The site on this HNH nuclease domain-containing protein posed a problem of mixed chemistry: exposed leucines and valines lay beside loops rich in polar and charged groups. A nanobody had to cover the greasy surface without stranding those groups away from water. Every structure and outcome here was computed, and none was measured.

Target: MRHYNGRCVVSNFAVAEVLEAAHIVPFSEDTQLRDDPRNGLLLRRDLHSLFDALMLSIHHKTGQLHVAPVLDNSPYSKLKGKVIRHFADRQLLKTHFQVFANKWSMEL

Starting nanobody: QVQLVESGGGLVQAGGSLRLSCGASGTIDLILRMGWYRQASGKQRELVASINVLRRPDYADSVKGRFTISRDNAKNTVYLQMNSLKPEDTAVYYCKAIVVQSLEEYDYWGQGTQVTVSS

A model of the two together, with the target as the first chain:
């Protein structure tokens, strides 16, 4: 949370009551991995839920937000392509993005 | 699914060194943590050293300063450099990996490699 100045990396919302630390990959009781900012993103609750459900992902090289096709008729579709500033590890983001892309049959 | 293959065990005199390797193959999206456990005859299996995907190590107190764990994420391989070996380090050393497959976690174990330290 502190590395992100109390703001959602996607929406820039700063209302702490609706912000959550999202983990990019599971941490298997590894407190070092749980607490490392390179495995985390600060997200508004609804965006956190979509990220965990593989309906949002961040490309590891470009930083661009990808949105699943199932959300094309939602307000979330307007987030497509937004460049996200983050401190996350590229390999962890790559893992999340690869699983996301495979789920929706998208190009890697 | 995932196979862990250990190598580098053997017989060594006290004060000597060995290097263990464990390579992981199979369906792997990411390895969250790899490490080494050991089981001496008549004792319970204990953690020796492990290292997470971000290369943060954890060591048993009994091996700190003597053993060094490292990993090569590109090769899905973990290494344990064991220096200043003592007879009490004699055990079967097992590789363990915690693997992500479709963002689900799974534990895998190797078959073990014998390390014997003679006095």
């Amino acid at each position: 949370m502190r590395h992100y100045n109390g703001r959602c990396v996607v929406s820039n919302f700063a209302v702490a009551e609706v912000l959550e630390a999202a983990h990019i990959v599971p941490f298997s009781e590894d407190t070092q991995l749980r607490d490392d900012p390179r495995n985390g993103l600060l997200l508004r609750r609804d965006l956190h839920s979509l990220f965990d459900a593989l309906m949002l992902s961040i490309h590891h090289k470009t930083g661009q937000l990808h949105v699943a096709p199932v959300l094309d008729n939602s307000p979330y579709s307007k987030l497509k392509g937004k460049v996200i500033r983050h401190f996350a590890d590229r390999q962890l983001l790559k893992t999340h993005f690869q699983v996301f892309a495979n789920k929706w049959s998208m190009e890697l | 699914q995932v196979q862990l293959v250990e190598s580098g065990g053997g017989l060594v005199q006290a004060g000597g060194s060995l290097r263990l390797s464990c390579g992981a193959s199979g369906t792997i999206d990411l390895i969250l943590r790899m490490g080494w456990y050991r089981q001496a005859s008549g004792k319970q299996r204990e953690l020796v050293a492990s290292i997470n995907v971000l290369r943060r190590p954890d060591y048993a107190d009994s091996v700190k300063g003597r053993f060094t764990i490292s990993r090569d994420n590109a090769k899905n391989t973990v290494y344990l450099q064991m220096n200043s070996l003592k007879p009490e380090d004699t055990a079967v050393y097992y590789c363990k990996a915690i693997v992500v497959q479709s963002l689900e976690e799974y534990d895998y174990w190797g078959q073990g490699t014998q390390v014997t330290v003679s006095s």

Numbering runs sequentially along each chain, without an antibody scheme. All changes were in the binder, and each trial was built on and compared with the reference, the best design up to then.

## Trial 1: CDR2

With p.Val53Trp + p.Leu54Tyr, predicted affinity was lower. Both original side chains had rested on target Leu33 and Leu92, and binder Leu54 also reached target Asp36, Arg38 and Asp89. The variant could not be placed reliably, perhaps because two aromatic rings crowded that surface.

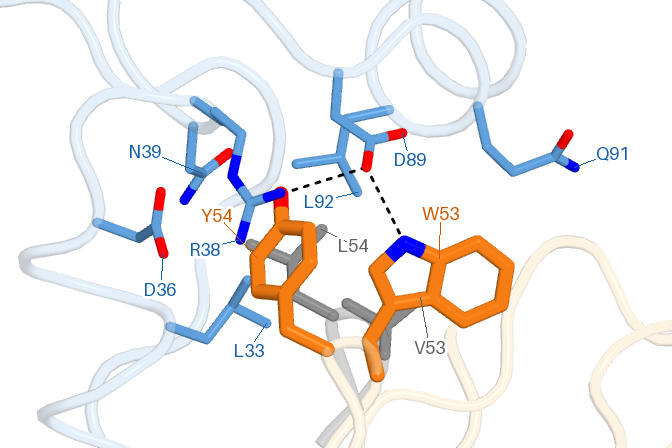
Changes p.Val53Trp + p.Leu54Tyr near target Leu33, Arg38 and Leu92, with old side chains gray, new ones orange and target residues blue. In every panel, a dashed line is a polar contact in that particular model; the text goes by what most predictions agree on, which may be fewer bonds.

## Trial 2: CDR1 and CDR3

The pair p.Arg33Gln + p.Leu103Ile was predicted to destabilize the complex. Binder Arg33 had formed a salt bridge with target Asp30, which neutral glutamine cannot reproduce, while binder Leu103 had touched target Leu54 and Val99. No dependable pose emerged, and either change could have been responsible.

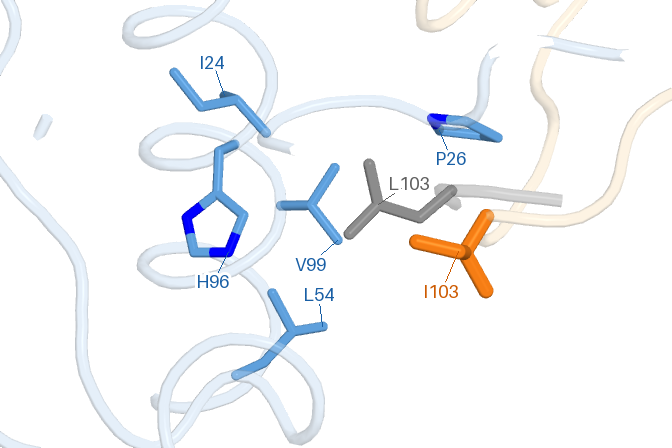
Change p.Leu103Ile, laid onto the earlier design's pose, near target Leu54 and Val99.

## Trial 3: CDR2

Predicted affinity fell with p.Val53Pro + p.Arg56Tyr. Binder Arg56 had lain against target Gln32 and paired with target Asp36. Tyrosine removed the charge, and proline may have distorted the loop facing target Leu33 and Leu92, but the new placement was too uncertain to tell.

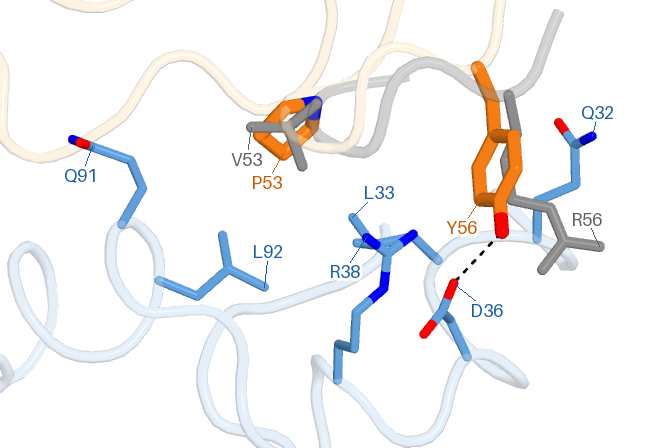
Changes p.Val53Pro + p.Arg56Tyr near target Gln32, Asp36 and Leu92.

## Trial 4: CDR1

Introducing p.Leu30Ile + p.Leu32Phe lowered predicted affinity. The two leucines had shared target Val25, the first also reaching target Gln91 and Leu92, the second target Pro26. Both replacements were hydrophobic, yet no convincing pose remained, suggesting that shape mattered too.

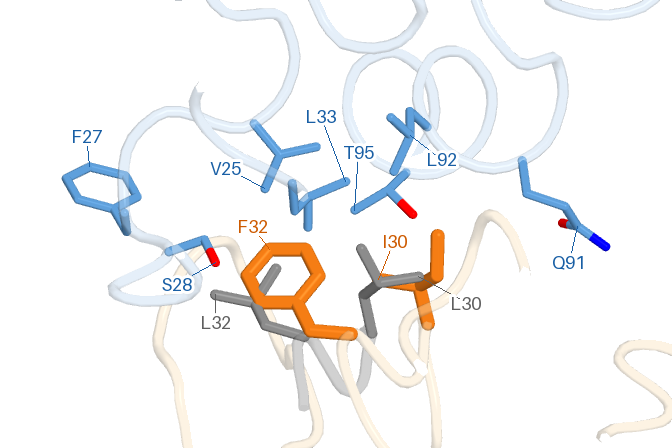
Changes p.Leu30Ile + p.Leu32Phe near target Val25, Gln91 and Leu92.

## Trial 5: CDR2 and CDR3

The changes p.Asn52Asp + p.Ser102Glu were predicted to destabilize the complex. Binder Asn52 had only grazed target Asp30, Gln32 and Leu33, as binder Ser102 had target Val99. The variant's pose was unresolved, though a new carboxylate near target Asp30 could plausibly have been repelled.

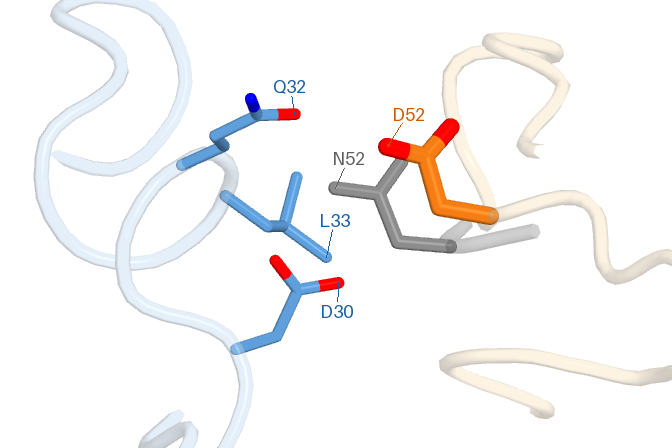
Change p.Asn52Asp near target Asp30, Gln32 and Leu33.

## Trial 6: CDR2 and CDR3

With p.Arg56Asn + p.Val100Trp, predicted affinity was higher, and this became the reference. Binder Val100 had scarcely reached target Pro26, whereas tryptophan spread over target Val25, Pro26 and Thr95. Binder Asn56 stayed against target Gln32 without the salt bridge to target Asp36, and binder Glu105 lost its hydrogen bonds to target Ser28. The broad indole may have outweighed those losses, although neither change was tested alone.

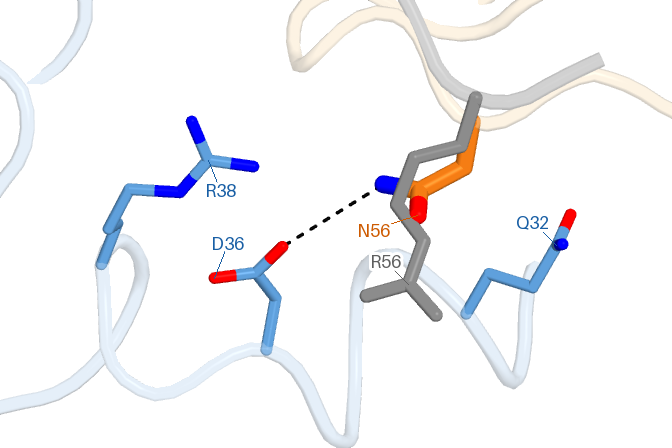
Change p.Arg56Asn near target Gln32, Asp36 and Arg38.

## Trial 7: CDR1

Predicted affinity dropped sharply with p.Leu32Asn + p.Arg33Leu. In the reference, binder Leu32 lay on target Phe27, and binder Arg33 bonded to target Asp30 and Gln32. Leucine can make neither of those polar interactions, and no credible pose survived. As in trial 2, removing this arginine accompanied a setback.

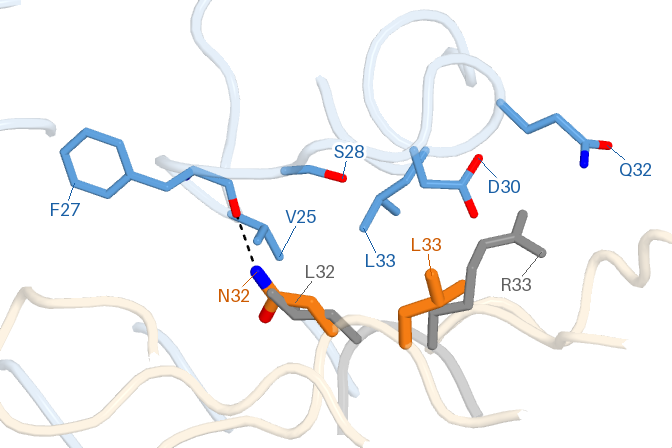
Changes p.Leu32Asn + p.Arg33Leu near target Phe27, Asp30 and Gln32.

## Trial 8: CDR2 and CDR3

The combination p.Pro57Tyr + p.Ile98Phe was predicted to stabilize the complex and was carried forward. Binder Tyr57 kept proline's backbone hydrogen bond to target Gln32. Binder Phe98 rested on target Glu29, where isoleucine had touched target Phe27. Binder Lys96 gained a salt bridge to target Glu29, and binder Glu105 again bonded to target Ser28, so the benefit may have come from a resettled interface.

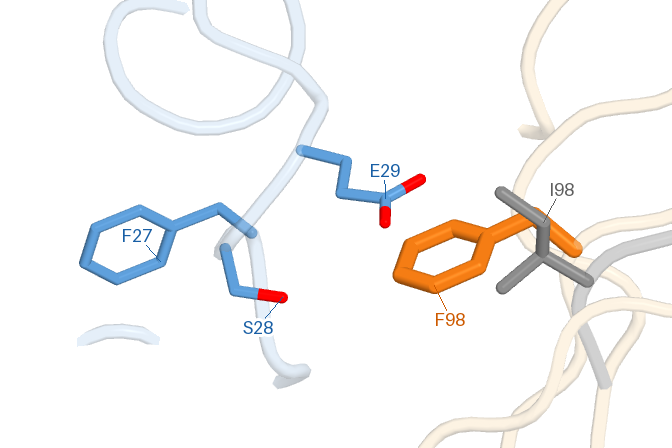
Change p.Ile98Phe near target Phe27, Ser28 and Glu29.

## Trial 9: CDR1 and CDR2

With p.Leu32Ala + p.Leu54Ile, predicted affinity was much lower. The small alanine gave up leucine's contact with target Val25. Binder Ile54 kept all of leucine's partners, including the backbone hydrogen bond to target Arg38, but binder Val53 left target Leu92 and the salt bridge to target Glu29 disappeared. Branching nearer the backbone may have shifted CDR2.

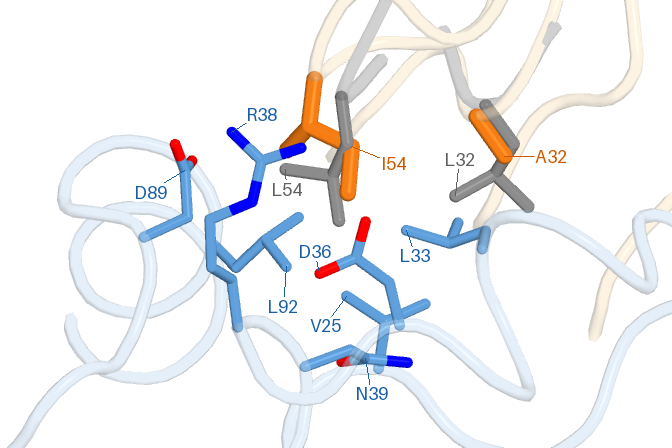
Changes p.Leu32Ala + p.Leu54Ile near target Val25, Arg38 and Leu92.

## Trial 10: CDR2 and CDR3

The pair p.Leu54Ile + p.Glu105Asp was predicted to destabilize the complex greatly. The shorter aspartate hardly reached target Pro26 and Ser28, forfeiting glutamate's hydrogen bond, and binder Asn52 lost its hold on target Asp30. Binder Ile54 again kept its partners. Its presence in two large declines cast suspicion on it, though its own contacts offered no explanation.

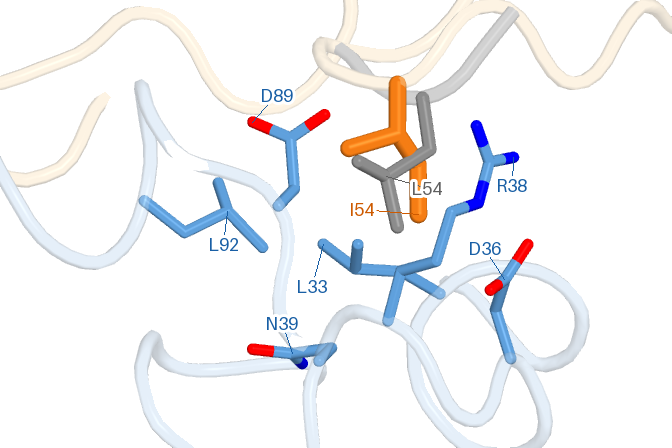
Change p.Leu54Ile near target Leu33, Arg38 and Leu92.

## Trial 11: CDR2

Far lower predicted affinity followed p.Asn52Phe + p.Leu54Lys, and the pose became indeterminate. Phenylalanine could not replace the hydrogen bond from binder Asn52 to target Asp30. Lysine might have suited target Asp36 and Asp89, but it also brought charge toward target Arg38, Leu33 and Leu92.

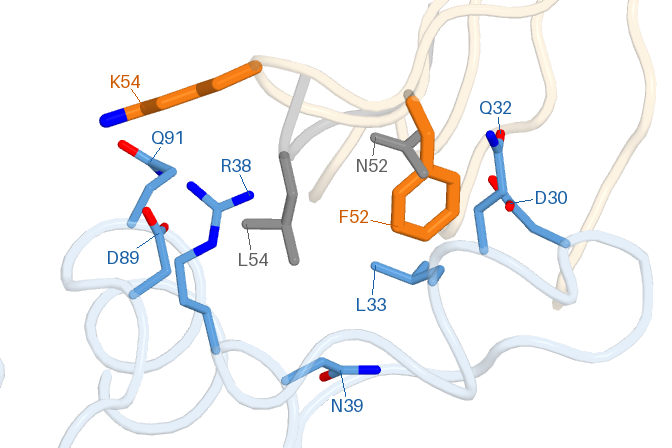
Changes p.Asn52Phe + p.Leu54Lys, laid onto the earlier design's pose, near target Asp30, Leu33 and Arg38.

## Trial 12: CDR1 and CDR3

Predicted affinity was essentially unchanged by p.Leu32Ser + p.Glu105Phe, and the reference stayed. Binder Ser32 lost target Val25, while binder Phe105 lay across target Pro26 and Ser28 without glutamate's hydrogen bond. The ring may have compensated for both losses. That a small residue was tolerated at binder position 32 also pointed toward the isoleucine in trial 9.

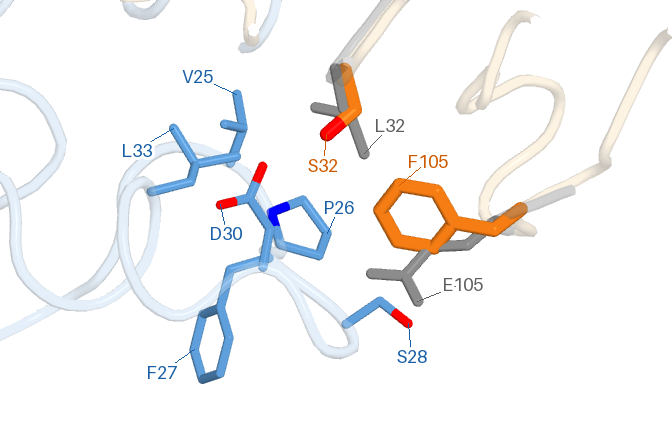
Changes p.Leu32Ser + p.Glu105Phe near target Val25, Pro26 and Ser28.

## Trial 13: CDR2 and CDR3

Making p.Asn56Phe + p.Asp107Pro lowered predicted affinity. Binder Phe56 added target Asp36 to asparagine's contact with target Gln32, and proline removed a negative charge near target Glu29. However, the backbone hydrogen bonds to target Arg38 and Gln32 both vanished. The ring may have displaced CDR2, or proline may have reshaped CDR3.

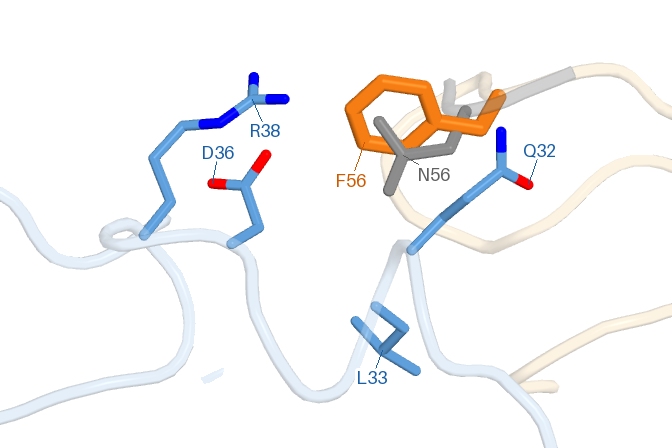
Change p.Asn56Phe near target Gln32, Asp36 and Arg38.

## Trial 14: CDR3

Predicted affinity rose with p.Leu103Met + p.Asp107Asn, making this the reference. Binder Met103 kept leucine's contact with target Leu54 but left target Val99. Binder Asn107 only brushed target Glu29, without aspartate's like charge. Relief of repulsion was a plausible, unisolated explanation, even though binder Lys96 lost its salt bridge to that glutamate.

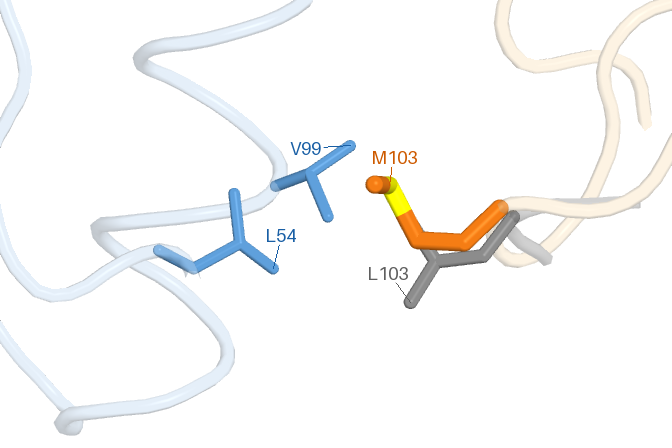
Change p.Leu103Met near target Leu54 and Val99.

## Trial 15: CDR1 and CDR2

The changes p.Leu30Phe + p.Leu54Pro were predicted to destabilize the complex severely. Binder Phe30 sat on target Gln98 and Val99, away from leucine's partners, target Val25 and Thr95. Binder Pro54 kept the backbone hydrogen bond to target Arg38 but no longer packed against it or target Asp89. New contacts elsewhere apparently could not replace the two leucines' fit.

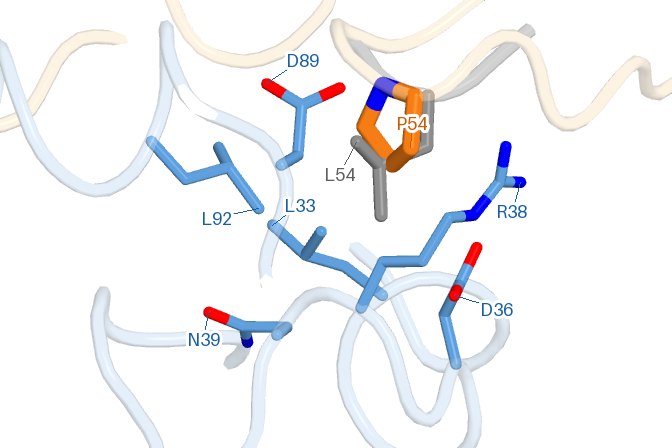
Change p.Leu54Pro near target Arg38, Asp89 and Leu92.

## Trial 16: CDR1

With p.Asp29Arg + p.Leu30Gln, predicted affinity was lower. Binder Asp29 had touched target Val99, whereas arginine found no stable partner. Binder Gln30 gained a hydrogen bond to target Gln98 but abandoned target Val25, and binder Val53 slipped off target Leu92. An exposed polar bond was probably poor payment for lost hydrophobic burial.

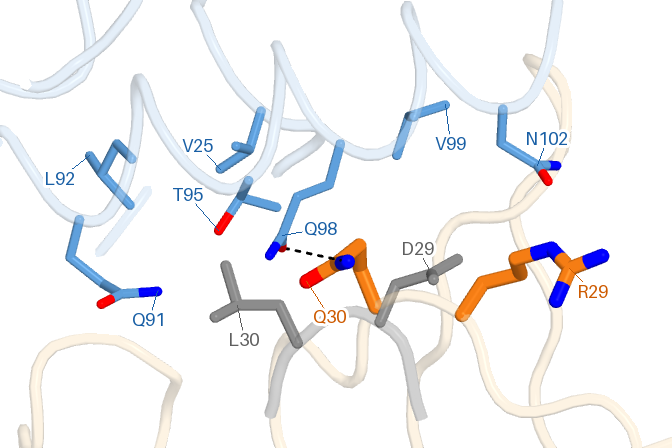
Changes p.Asp29Arg + p.Leu30Gln near target Val25, Gln98 and Val99.

## Trial 17: CDR1 and CDR2

The pair p.Leu32Ile + p.Tyr57Thr reduced predicted affinity. Binder Leu32 had covered target Val25, Pro26 and Leu33, but isoleucine met only target Asp30, whose packing with binder Arg33 and Asn52 was lost. Binder Thr57 preserved the backbone hydrogen bond to target Gln32. Disturbance around the target aspartate seemed a possible cause.

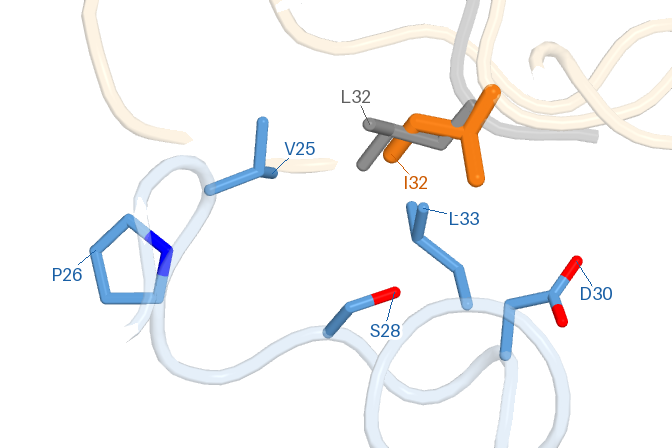
Change p.Leu32Ile near target Val25, Pro26 and Asp30.

## Trial 18: CDR3

Together, p.Glu105Gly + p.Asn107Asp were predicted to destabilize the complex. Glycine surrendered the packing on target Pro26 and the hydrogen bond to target Ser28, and binder Trp100 also left that proline. Binder Asp107 restored a negative charge but made no persistent contact, so direct repulsion from target Glu29 was not evident.

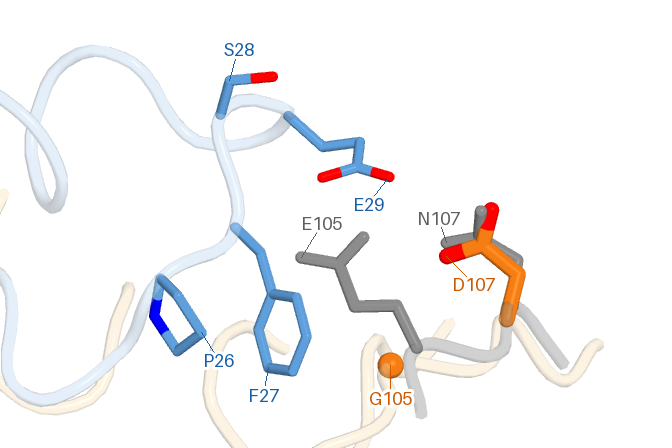
Changes p.Glu105Gly + p.Asn107Asp near target Pro26, Ser28 and Glu29.

## The resulting design

The best design came from trial 14 and carried p.Arg56Asn + p.Pro57Tyr + p.Ile98Phe + p.Val100Trp + p.Leu103Met + p.Asp107Asn. Its predicted affinity was far higher than at the start, with moderate confidence in the modelled interface.

Final nanobody: QVQLVESGGGLVQAGGSLRLSCGASGTIDLILRMGWYRQASGKQRELVASINVLRNYDYADSVKGRFTISRDNAKNTVYLQMNSLKPEDTAVYYCKAFVWQSMEEYNYWGQGTQVTVSS

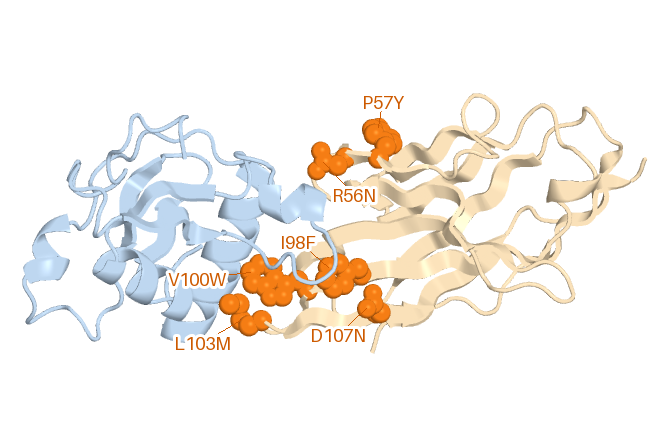
The whole final complex, with the target pale blue, the binder pale orange and side chains that differ from the start as orange spheres.

Because changes came in pairs, the preferences at single positions remained inferences. The predictions favored hydrophobic cover at two places: binder Leu30, Leu32 and Trp100 around target Val25 and Pro26, and binder Val53 and Leu54 around target Leu92. Every variant replacing binder Leu54 fared worse, even with isoleucine, whereas position 32 once tolerated serine.

On the polar surface, they favored binder Arg33 and Asn52 engaging target Asp30, a modest Asn56 beside target Gln32, and intact CDR2 backbone hydrogen bonds. In CDR3 they favored Phe98 and neutral Asn107 by target Glu29, Met103 on target Leu54, and a side chain at 105 long enough to reach target Pro26 and Ser28. They argued against aromatic rings at binder positions 52 to 54 and 56, new prolines in the loops, and trading hydrophobic burial for an exposed hydrogen bond.